# Mutations in a minibinder against a Xanthomonadales DUF2384 protein

The target was a DUF2384 domain-containing protein from Xanthomonadales.

Target sequence: MNAILNHDYATQFLEDLREPGAAYFSPSAFSSILHISAQRLAELAKVHRTTTTRSPDAEKLQDFLRGAATILAIAVELSGGDRQRAVFWFRNVPLLELDGRTAEQLVADGAAEGVRDYLINLSAGATG

Starting binder sequence: EEYYERTARFFRSMSPEERRAFWEFVAENLDKFSGFFDEGDFTYEQRLALWKEIYAEFKAAQAA

Backbone model:
Amino acid sequence: MNAILNHDYATQFLEDLREPGAAYFSPSAFSSILHISAQRLAELAKVHRTTTTRSPDAEKLQDFLRGAATILAIAVELSGGDRQRAVFWFRNVPLLELDGRTAEQLVADGAAEGVRDYLINLSAGATG
Amino acid sequence: EEYYERTARFFRSMSPEERRAFWEFVAENLDKFSGFFDEGDFTYEQRLALWKEIYAEFKAAQAA
């Protein structure tokens, strides 16, 4: 497993998260796949609770969704397509090299690029 | 902020070998443990407490 982006798993994962017929990510699809409420999603994205339904394409919300989707897609590829494992990791597994924070919290804090680089370097340098 | 440090300290207290076995145990029981975290409202302190409960299950499974 040397490719960080396998087009089959990551592409299908990202497409399932897009709003049908739109170029932006669906907040409701994210809430569903992450097993979180719309309110929790709004908290992570630092927007008002109603933004996820009233303005799903809002830039600040989409910034979070894009960052999360990028990290999750890599995690799905690294798990061999296992979405449940990737989501569990994203939400719950503390990253010791990143001071015990989860990927979810890092993305919420604007550090998605750091998590992405971490995963890319991990997969490029070792299988485990 | 302090909770991240406590969480990291908890996991660092395991040897690399024990931590690897722990993560394998979690992966083998992922459906169960995903349910523990799915409520979505946990503080970081509550999340660490859940990890300690899962660790206790891991240790109990090793003893059996």

Structures and outcomes were computed rather than measured, so changes in binding reflect how a predictive model judged each variant's interface.

## Asp38→Asn, Arg47→Lys and Ala49→Glu

In the starting binder, Asp38 in helix 2 lay against target His35 and formed a salt bridge with target Arg91. In helix 3, Arg47 hydrogen-bonded to target Asn92 near the like charge of Arg91, while Ala49 had no lasting contact. Mutating all three strengthened the modelled interaction, and this became the best design so far.

Asn38 hydrogen-bonded to target Arg91, and Lys47 bonded to the Arg91 backbone as well as Asn92, although the positive charges stayed close. The added backbone bond may have helped, but no mutation was tested separately.

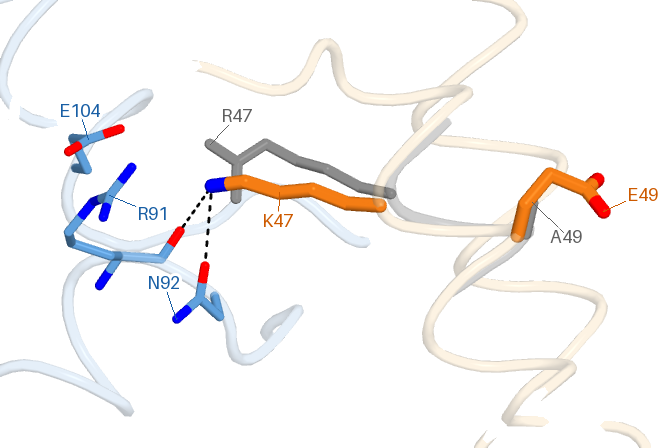
Arg47→Lys and Ala49→Glu with target Arg91, Asn92 and Glu104, showing old side chains in gray, new ones in orange and target residues in blue. In every panel, a dashed line is a polar contact in that particular model; the text goes by what most predictions agree on, which may be fewer bonds.

## Phe37→Tyr

Binder Phe37, in helix 2, rested against target Phe88 and Asn92. With tyrosine there, predicted affinity was lower than for the best design so far, and phenylalanine stayed.

Tyr37 kept those neighbours and made a backbone hydrogen bond with target Arg91, while binder Tyr4 gained a bond to target Gln105. However, binder Asn38 and Trp51 lost their respective bonds to target Arg91 and the Asn92 backbone. Accommodating the extra hydroxyl may have disturbed this polar network.

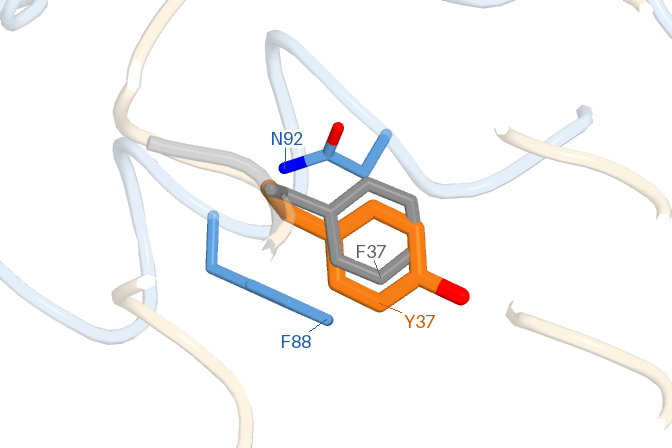
Phe37→Tyr beside target Phe88 and Asn92.

## Asp31→Pro and Phe37→Ala

This variant replaced two helix 2 residues: Asp31, which hydrogen-bonded to target Gln84, and Phe37, which touched target Phe88 and Asn92. The modelled interface deteriorated, and neither mutation was kept.

Pro31 made no regular contact, Ala37 reached only target Phe88, and binder Asn38 lost its bond to target Arg91. Proline tends to disrupt helices and alanine buries far less surface than a ring, so either could have been responsible.

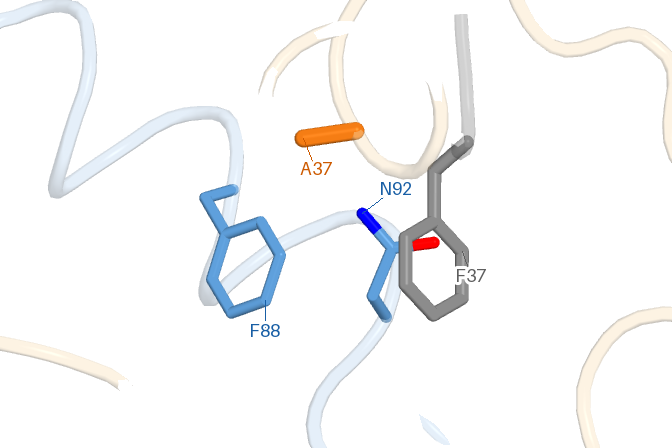
Phe37→Ala with target Phe88 and Asn92.

## Lys47→Phe

Binder Lys47 donated hydrogen bonds to target Asn92 and the Arg91 backbone. Phenylalanine in its place was predicted to destabilize the complex, so lysine remained.

The ring settled against target Asn92, Pro94 and Thr102 but could not form those bonds. They were probably worth more than the new packing and the relief from charge repulsion combined.

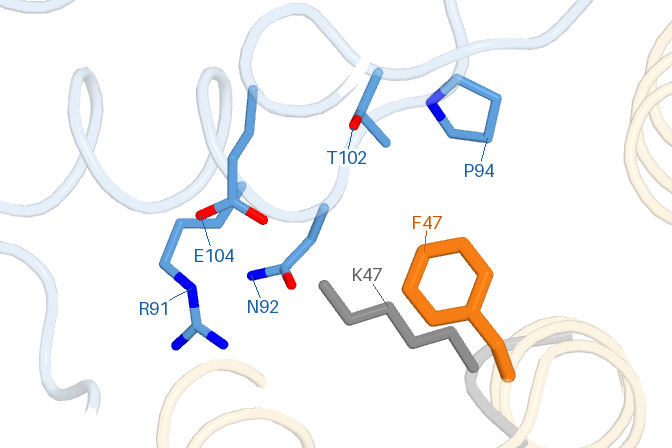
Lys47→Phe among target Arg91, Asn92, Pro94, Thr102 and Glu104.

## Ala27→Gly

Ala27, in binder helix 2, only grazed target Arg85. Predicted affinity was higher with glycine, which joined the best design so far.

Gly27 had the same marginal contact, so the contacts did not explain the gain. Glycine usually makes a helix less stable, which made this result hard to anticipate.

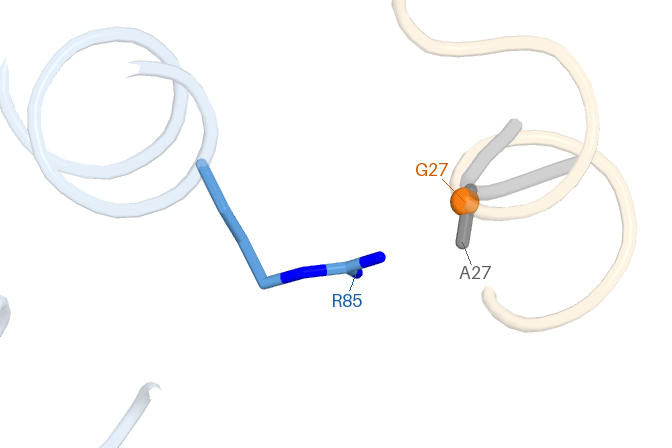
Ala27→Gly near target Arg85.

## Ser34→Tyr and Trp51→Leu

Binder Ser34, in helix 2, lightly touched target Gln84 and Phe88. Trp51, in helix 3, spanned target Phe88, Asn92, Val93 and Pro94 and hydrogen-bonded to the Asn92 backbone. The modelled interaction became much weaker when both were replaced, and the variant was dropped.

Tyr34 lay against target His35, Gln84 and Phe88, but Leu51 scarcely reached Asn92 and Pro94. Among other shifts, binder Asp31 and Asp41 lost their respective bonds to target Gln84 and Ser37. Removing tryptophan's broad ring and NH donor was a likely cause, though the tyrosine may have contributed.

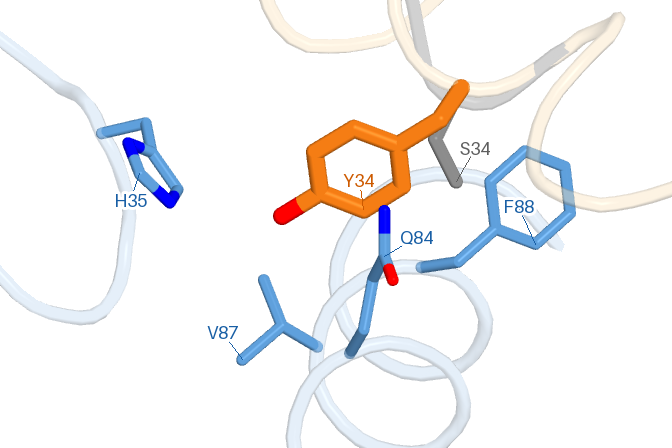
Ser34→Tyr with target His35, Gln84, Val87 and Phe88.

## Phe36→Lys and Leu50→Ile

Neither Phe36 in binder helix 2 nor Leu50 in helix 3 touched the target consistently. Mutating them together was predicted to be advantageous, and both changes were carried forward.

Lys36 and Ile50 also stayed off the interface. An effect on the binder's own packing or surface charge was possible, but the contacts offered no explanation.

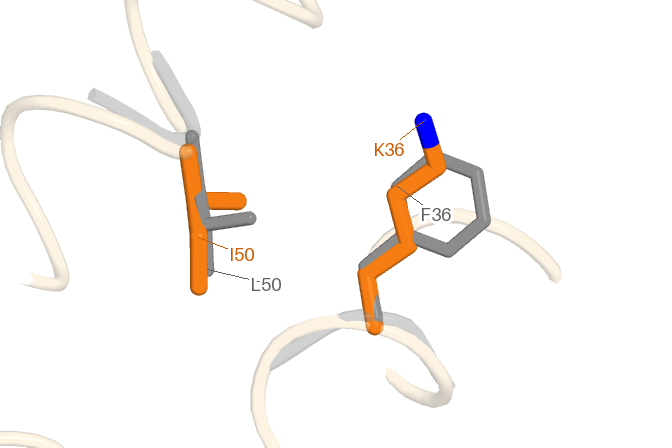
Phe36→Lys and Leu50→Ile, with no target residue near enough to draw.

## Phe37→Leu

Leucine replaced the binder ring that sat against target Phe88 and Asn92. Predicted affinity was far lower, and Phe37 was retained.

Leu37 touched the same residues, and binder Asn38 gained a bond to target Asn92. Yet binder Asn38, Asp41 and Trp51 lost their packing with target His35, Arg40 and Val93, respectively. Hydrophobicity alone seemed insufficient here, perhaps because the flat ring helped seat the surrounding interface.

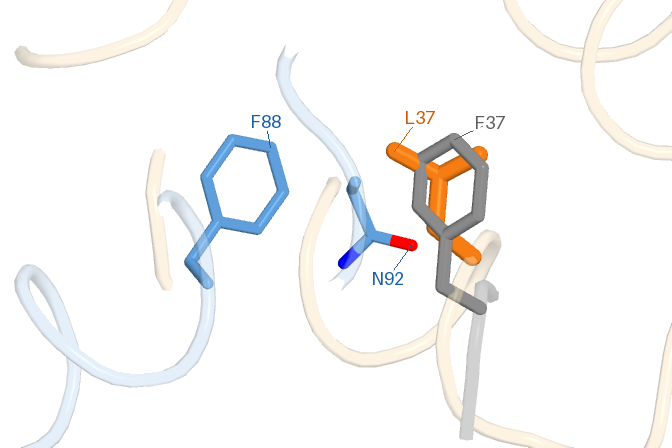
Phe37→Leu next to target Phe88 and Asn92.

## Leu30→Phe and Lys47→Arg

Leu30, in binder helix 2, nestled against target Gln84, Arg85 and Phe88, while Lys47 bonded to target Asn92 and the Arg91 backbone. The double mutation weakened the modelled interaction and was set aside.

Phe30 kept leucine's neighbours, and Arg47 kept the backbone bond but not the one to Asn92. Despite small additions nearby, binder Val26, Asp31 and Asn38 lost interactions with target Phe88, Gln84 and Arg91, respectively. Either larger side chain could have shifted the fit.

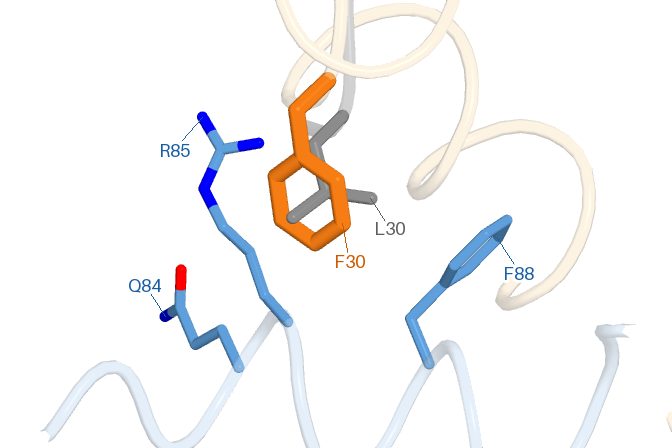
Leu30→Phe with target Gln84, Arg85 and Phe88.

## Phe11→Ile, Leu30→Asn and Lys47→Met

This variant altered every binder helix. Phe11, in helix 1, covered target Pro94 and Leu96; Leu30 met target Gln84, Arg85 and Phe88; and Lys47 bonded to target Arg91 and Asn92. The combination was predicted to be severely damaging and was discarded.

The binder could no longer be placed reliably on the target, so no new contacts could be read. Changing separate hydrophobic patches while removing a hydrogen-bond donor probably took away too much support at once.

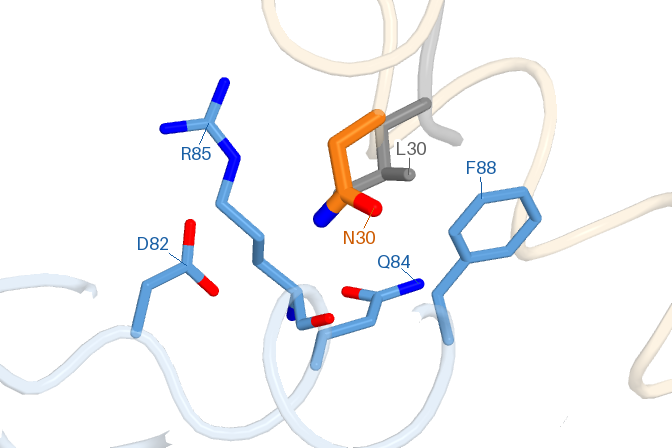
Leu30→Asn with target Asp82, Gln84, Arg85 and Phe88.

## Thr7→Val and Gln62→Glu

Binder Thr7, in helix 1, leaned on target Pro94, whereas Gln62, late in helix 3, had no persistent partner on the target. Predicted affinity was essentially unchanged, and the best design so far stood.

Val7 still touched Pro94, and Glu62 remained unengaged. Valine resembles threonine in shape, which suggested that this contact did not need the hydroxyl.

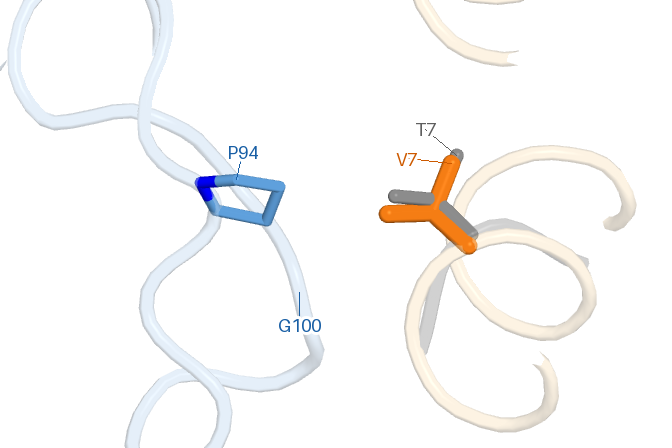
Thr7→Val near target Pro94 and Gly100.

## Trp23→Met

Trp23, in binder helix 2, lay against target Val93. Methionine was predicted to be tolerated, with no clear gain or loss, and was not adopted.

Met23 preserved the contact, while binder Ser34 gained a hydrogen bond to target Gln84 and packing with Phe88. A flexible nonpolar side chain apparently covered Val93 about as well as the ring.

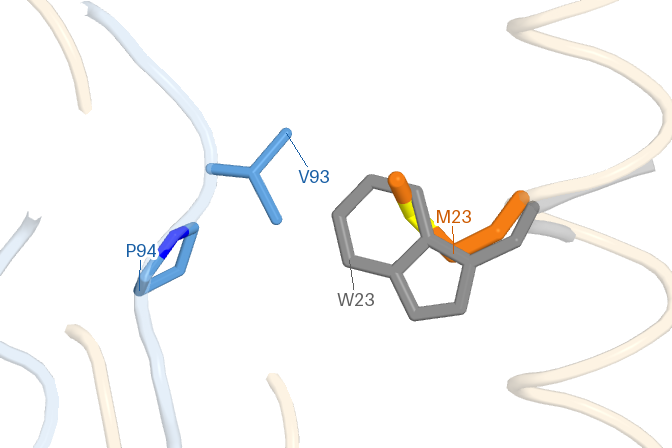
Trp23→Met beside target Val93 and Pro94.

## Phe33→Tyr, Phe37→His and Trp51→Lys

Of these binder aromatics, Phe33 in helix 2 only brushed target Phe88, Phe37 touched Phe88 and Asn92, and Trp51 covered those residues plus Val93 and Pro94. The modelled interface deteriorated sharply, and the variant was rejected.

Tyr33 and His37 kept their predecessors' contacts. Lys51 preserved tryptophan's hydrogen bond to the target Asn92 backbone but none of its packing. The bond alone was perhaps inadequate, although the more polar histidine could also have been costly.

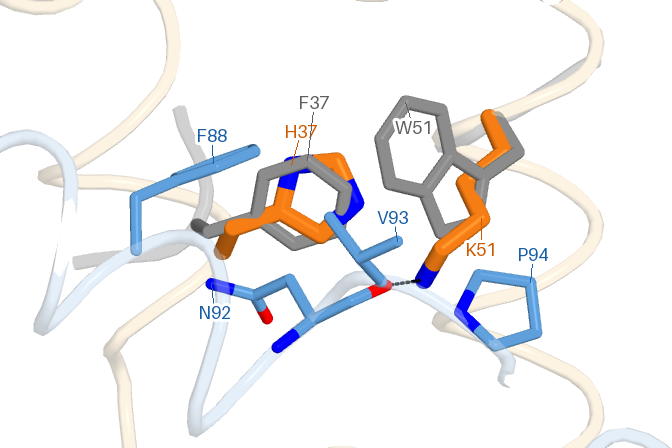
Trp51→Lys and Phe37→His with target Phe88, Asn92, Val93 and Pro94.

## Phe33→Tyr and Glu45→Asp

Binder Phe33 made only glancing contact with target Phe88, and Glu45, in helix 3, had no stable contact. This pair of mutations was predicted to stabilize the complex and entered the best design so far.

Tyr33 stayed peripheral, Asp45 stayed off the interface, and binder Tyr44 lost a bond to the target Gly100 backbone, leaving the gain unexplained. The result did suggest that the preceding variant had suffered from its mutations at 37 or 51 rather than from Tyr33.

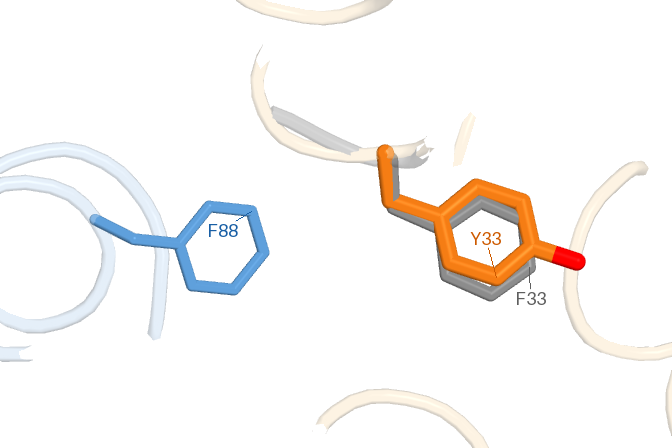
Phe33→Tyr near target Phe88.

## Glu17→Ala and Phe42→Leu

Glu17 in binder helix 2 and Phe42 in the loop before helix 3 both lacked sustained target contacts. The modelled interaction got weaker on mutating them, so the original residues stayed.

Neither replacement engaged the target, and the contacts gave no reason for the loss. The mutations may have affected the binder's own conformation.

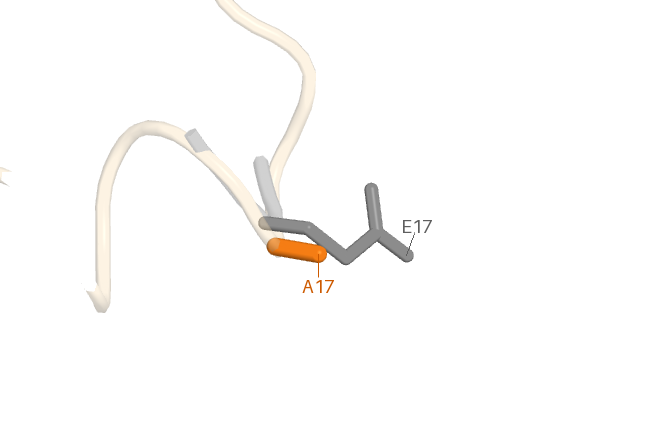
Glu17→Ala, with no target residue close enough to show.

## Tyr4→Ile, Tyr33→Leu and Lys47→Arg

Binder Tyr4, in helix 1, rested on target Arg101 and Gln105. Tyr33 skimmed target Phe88, and Lys47 bonded to target Asn92 and the Arg91 backbone. With all three replaced, predicted affinity was much lower, and none of the mutations was kept.

Ile4 touched target Gly100 and Arg101 but not Gln105, while Leu33 and Arg47 reproduced the earlier contacts. The loss of aromatic rings may have mattered, but such modest contact changes did not account for so large a drop.

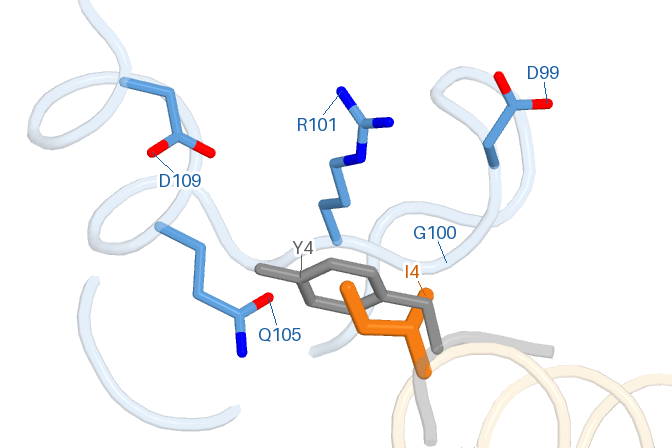
Tyr4→Ile with target Asp99, Gly100, Arg101, Gln105 and Asp109.

## Asn38→Asp and Asp45→Glu

Both mutations restored starting residues of the binder. Asn38 touched target His35 and hydrogen-bonded to target Arg91, while Asp45 had no lasting contact. The reversal was predicted to be damaging and was not retained.

Asp38 regained its salt bridge with target Arg91 and hydrogen-bonded to His35, and binder Ser34 gained contacts with target Gln84 and Phe88. Burying a charge may have cost more than these interactions returned, but the effect of position 45 could not be separated.

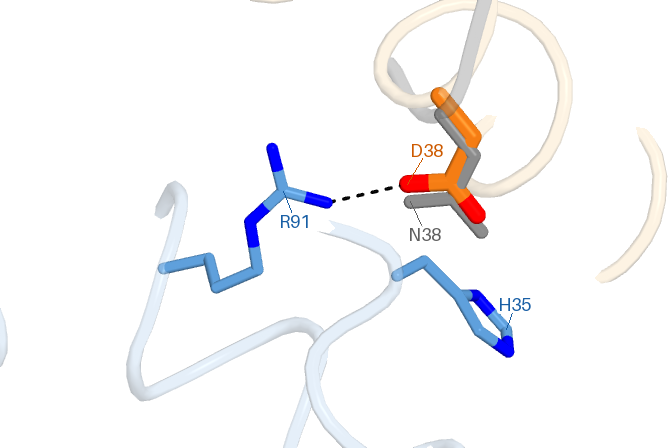
Asn38→Asp with target His35 and Arg91.

## The final design and what the predictions favored

The best design overall carried Ala27→Gly, Phe33→Tyr, Phe36→Lys, Asp38→Asn, Glu45→Asp, Arg47→Lys, Ala49→Glu and Leu50→Ile. Its interface was modelled with confidence, and its predicted affinity was far higher than that of the starting binder.

Final binder sequence: EEYYERTARFFRSMSPEERRAFWEFVGENLDKYSGKFNEGDFTYDQKLEIWKEIYAEFKAAQAA

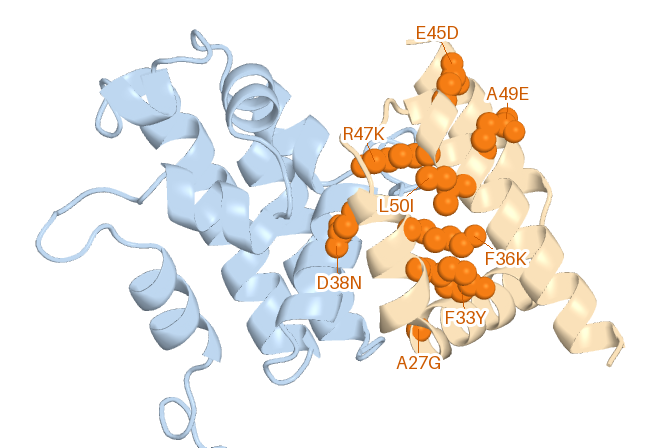
The final complex, with the target in pale blue, the binder in pale orange and side chains that differ from the start as orange spheres.

The predictions favored a well-fitted hydrophobic face over target Phe88, Asn92 and Pro94. The clearest preference was for phenylalanine at binder position 37, where tyrosine and leucine each lowered predicted affinity on their own. Trp51, Leu30, Phe11 and Tyr4 also carried the interface, although they were only mutated in combinations. Positions 7 and 23 were more permissive, accepting valine and methionine, respectively.

Around target Arg91 and Asn92, the predictions favored hydrogen bonding. Lysine at binder position 47 was preferred to phenylalanine and, in combined mutations only, to arginine. Neutral asparagine at 38 appeared preferable to a salt-bridging aspartate, with the same caveat. Glycine at 27 and several mutations at or beyond the interface's edge accompanied gains that contacts could not explain.

The predictions argued against replacing the rings at binder positions 37 and 51, trading the donor at 47 for hydrophobic bulk, or assuming that added contacts make a better design.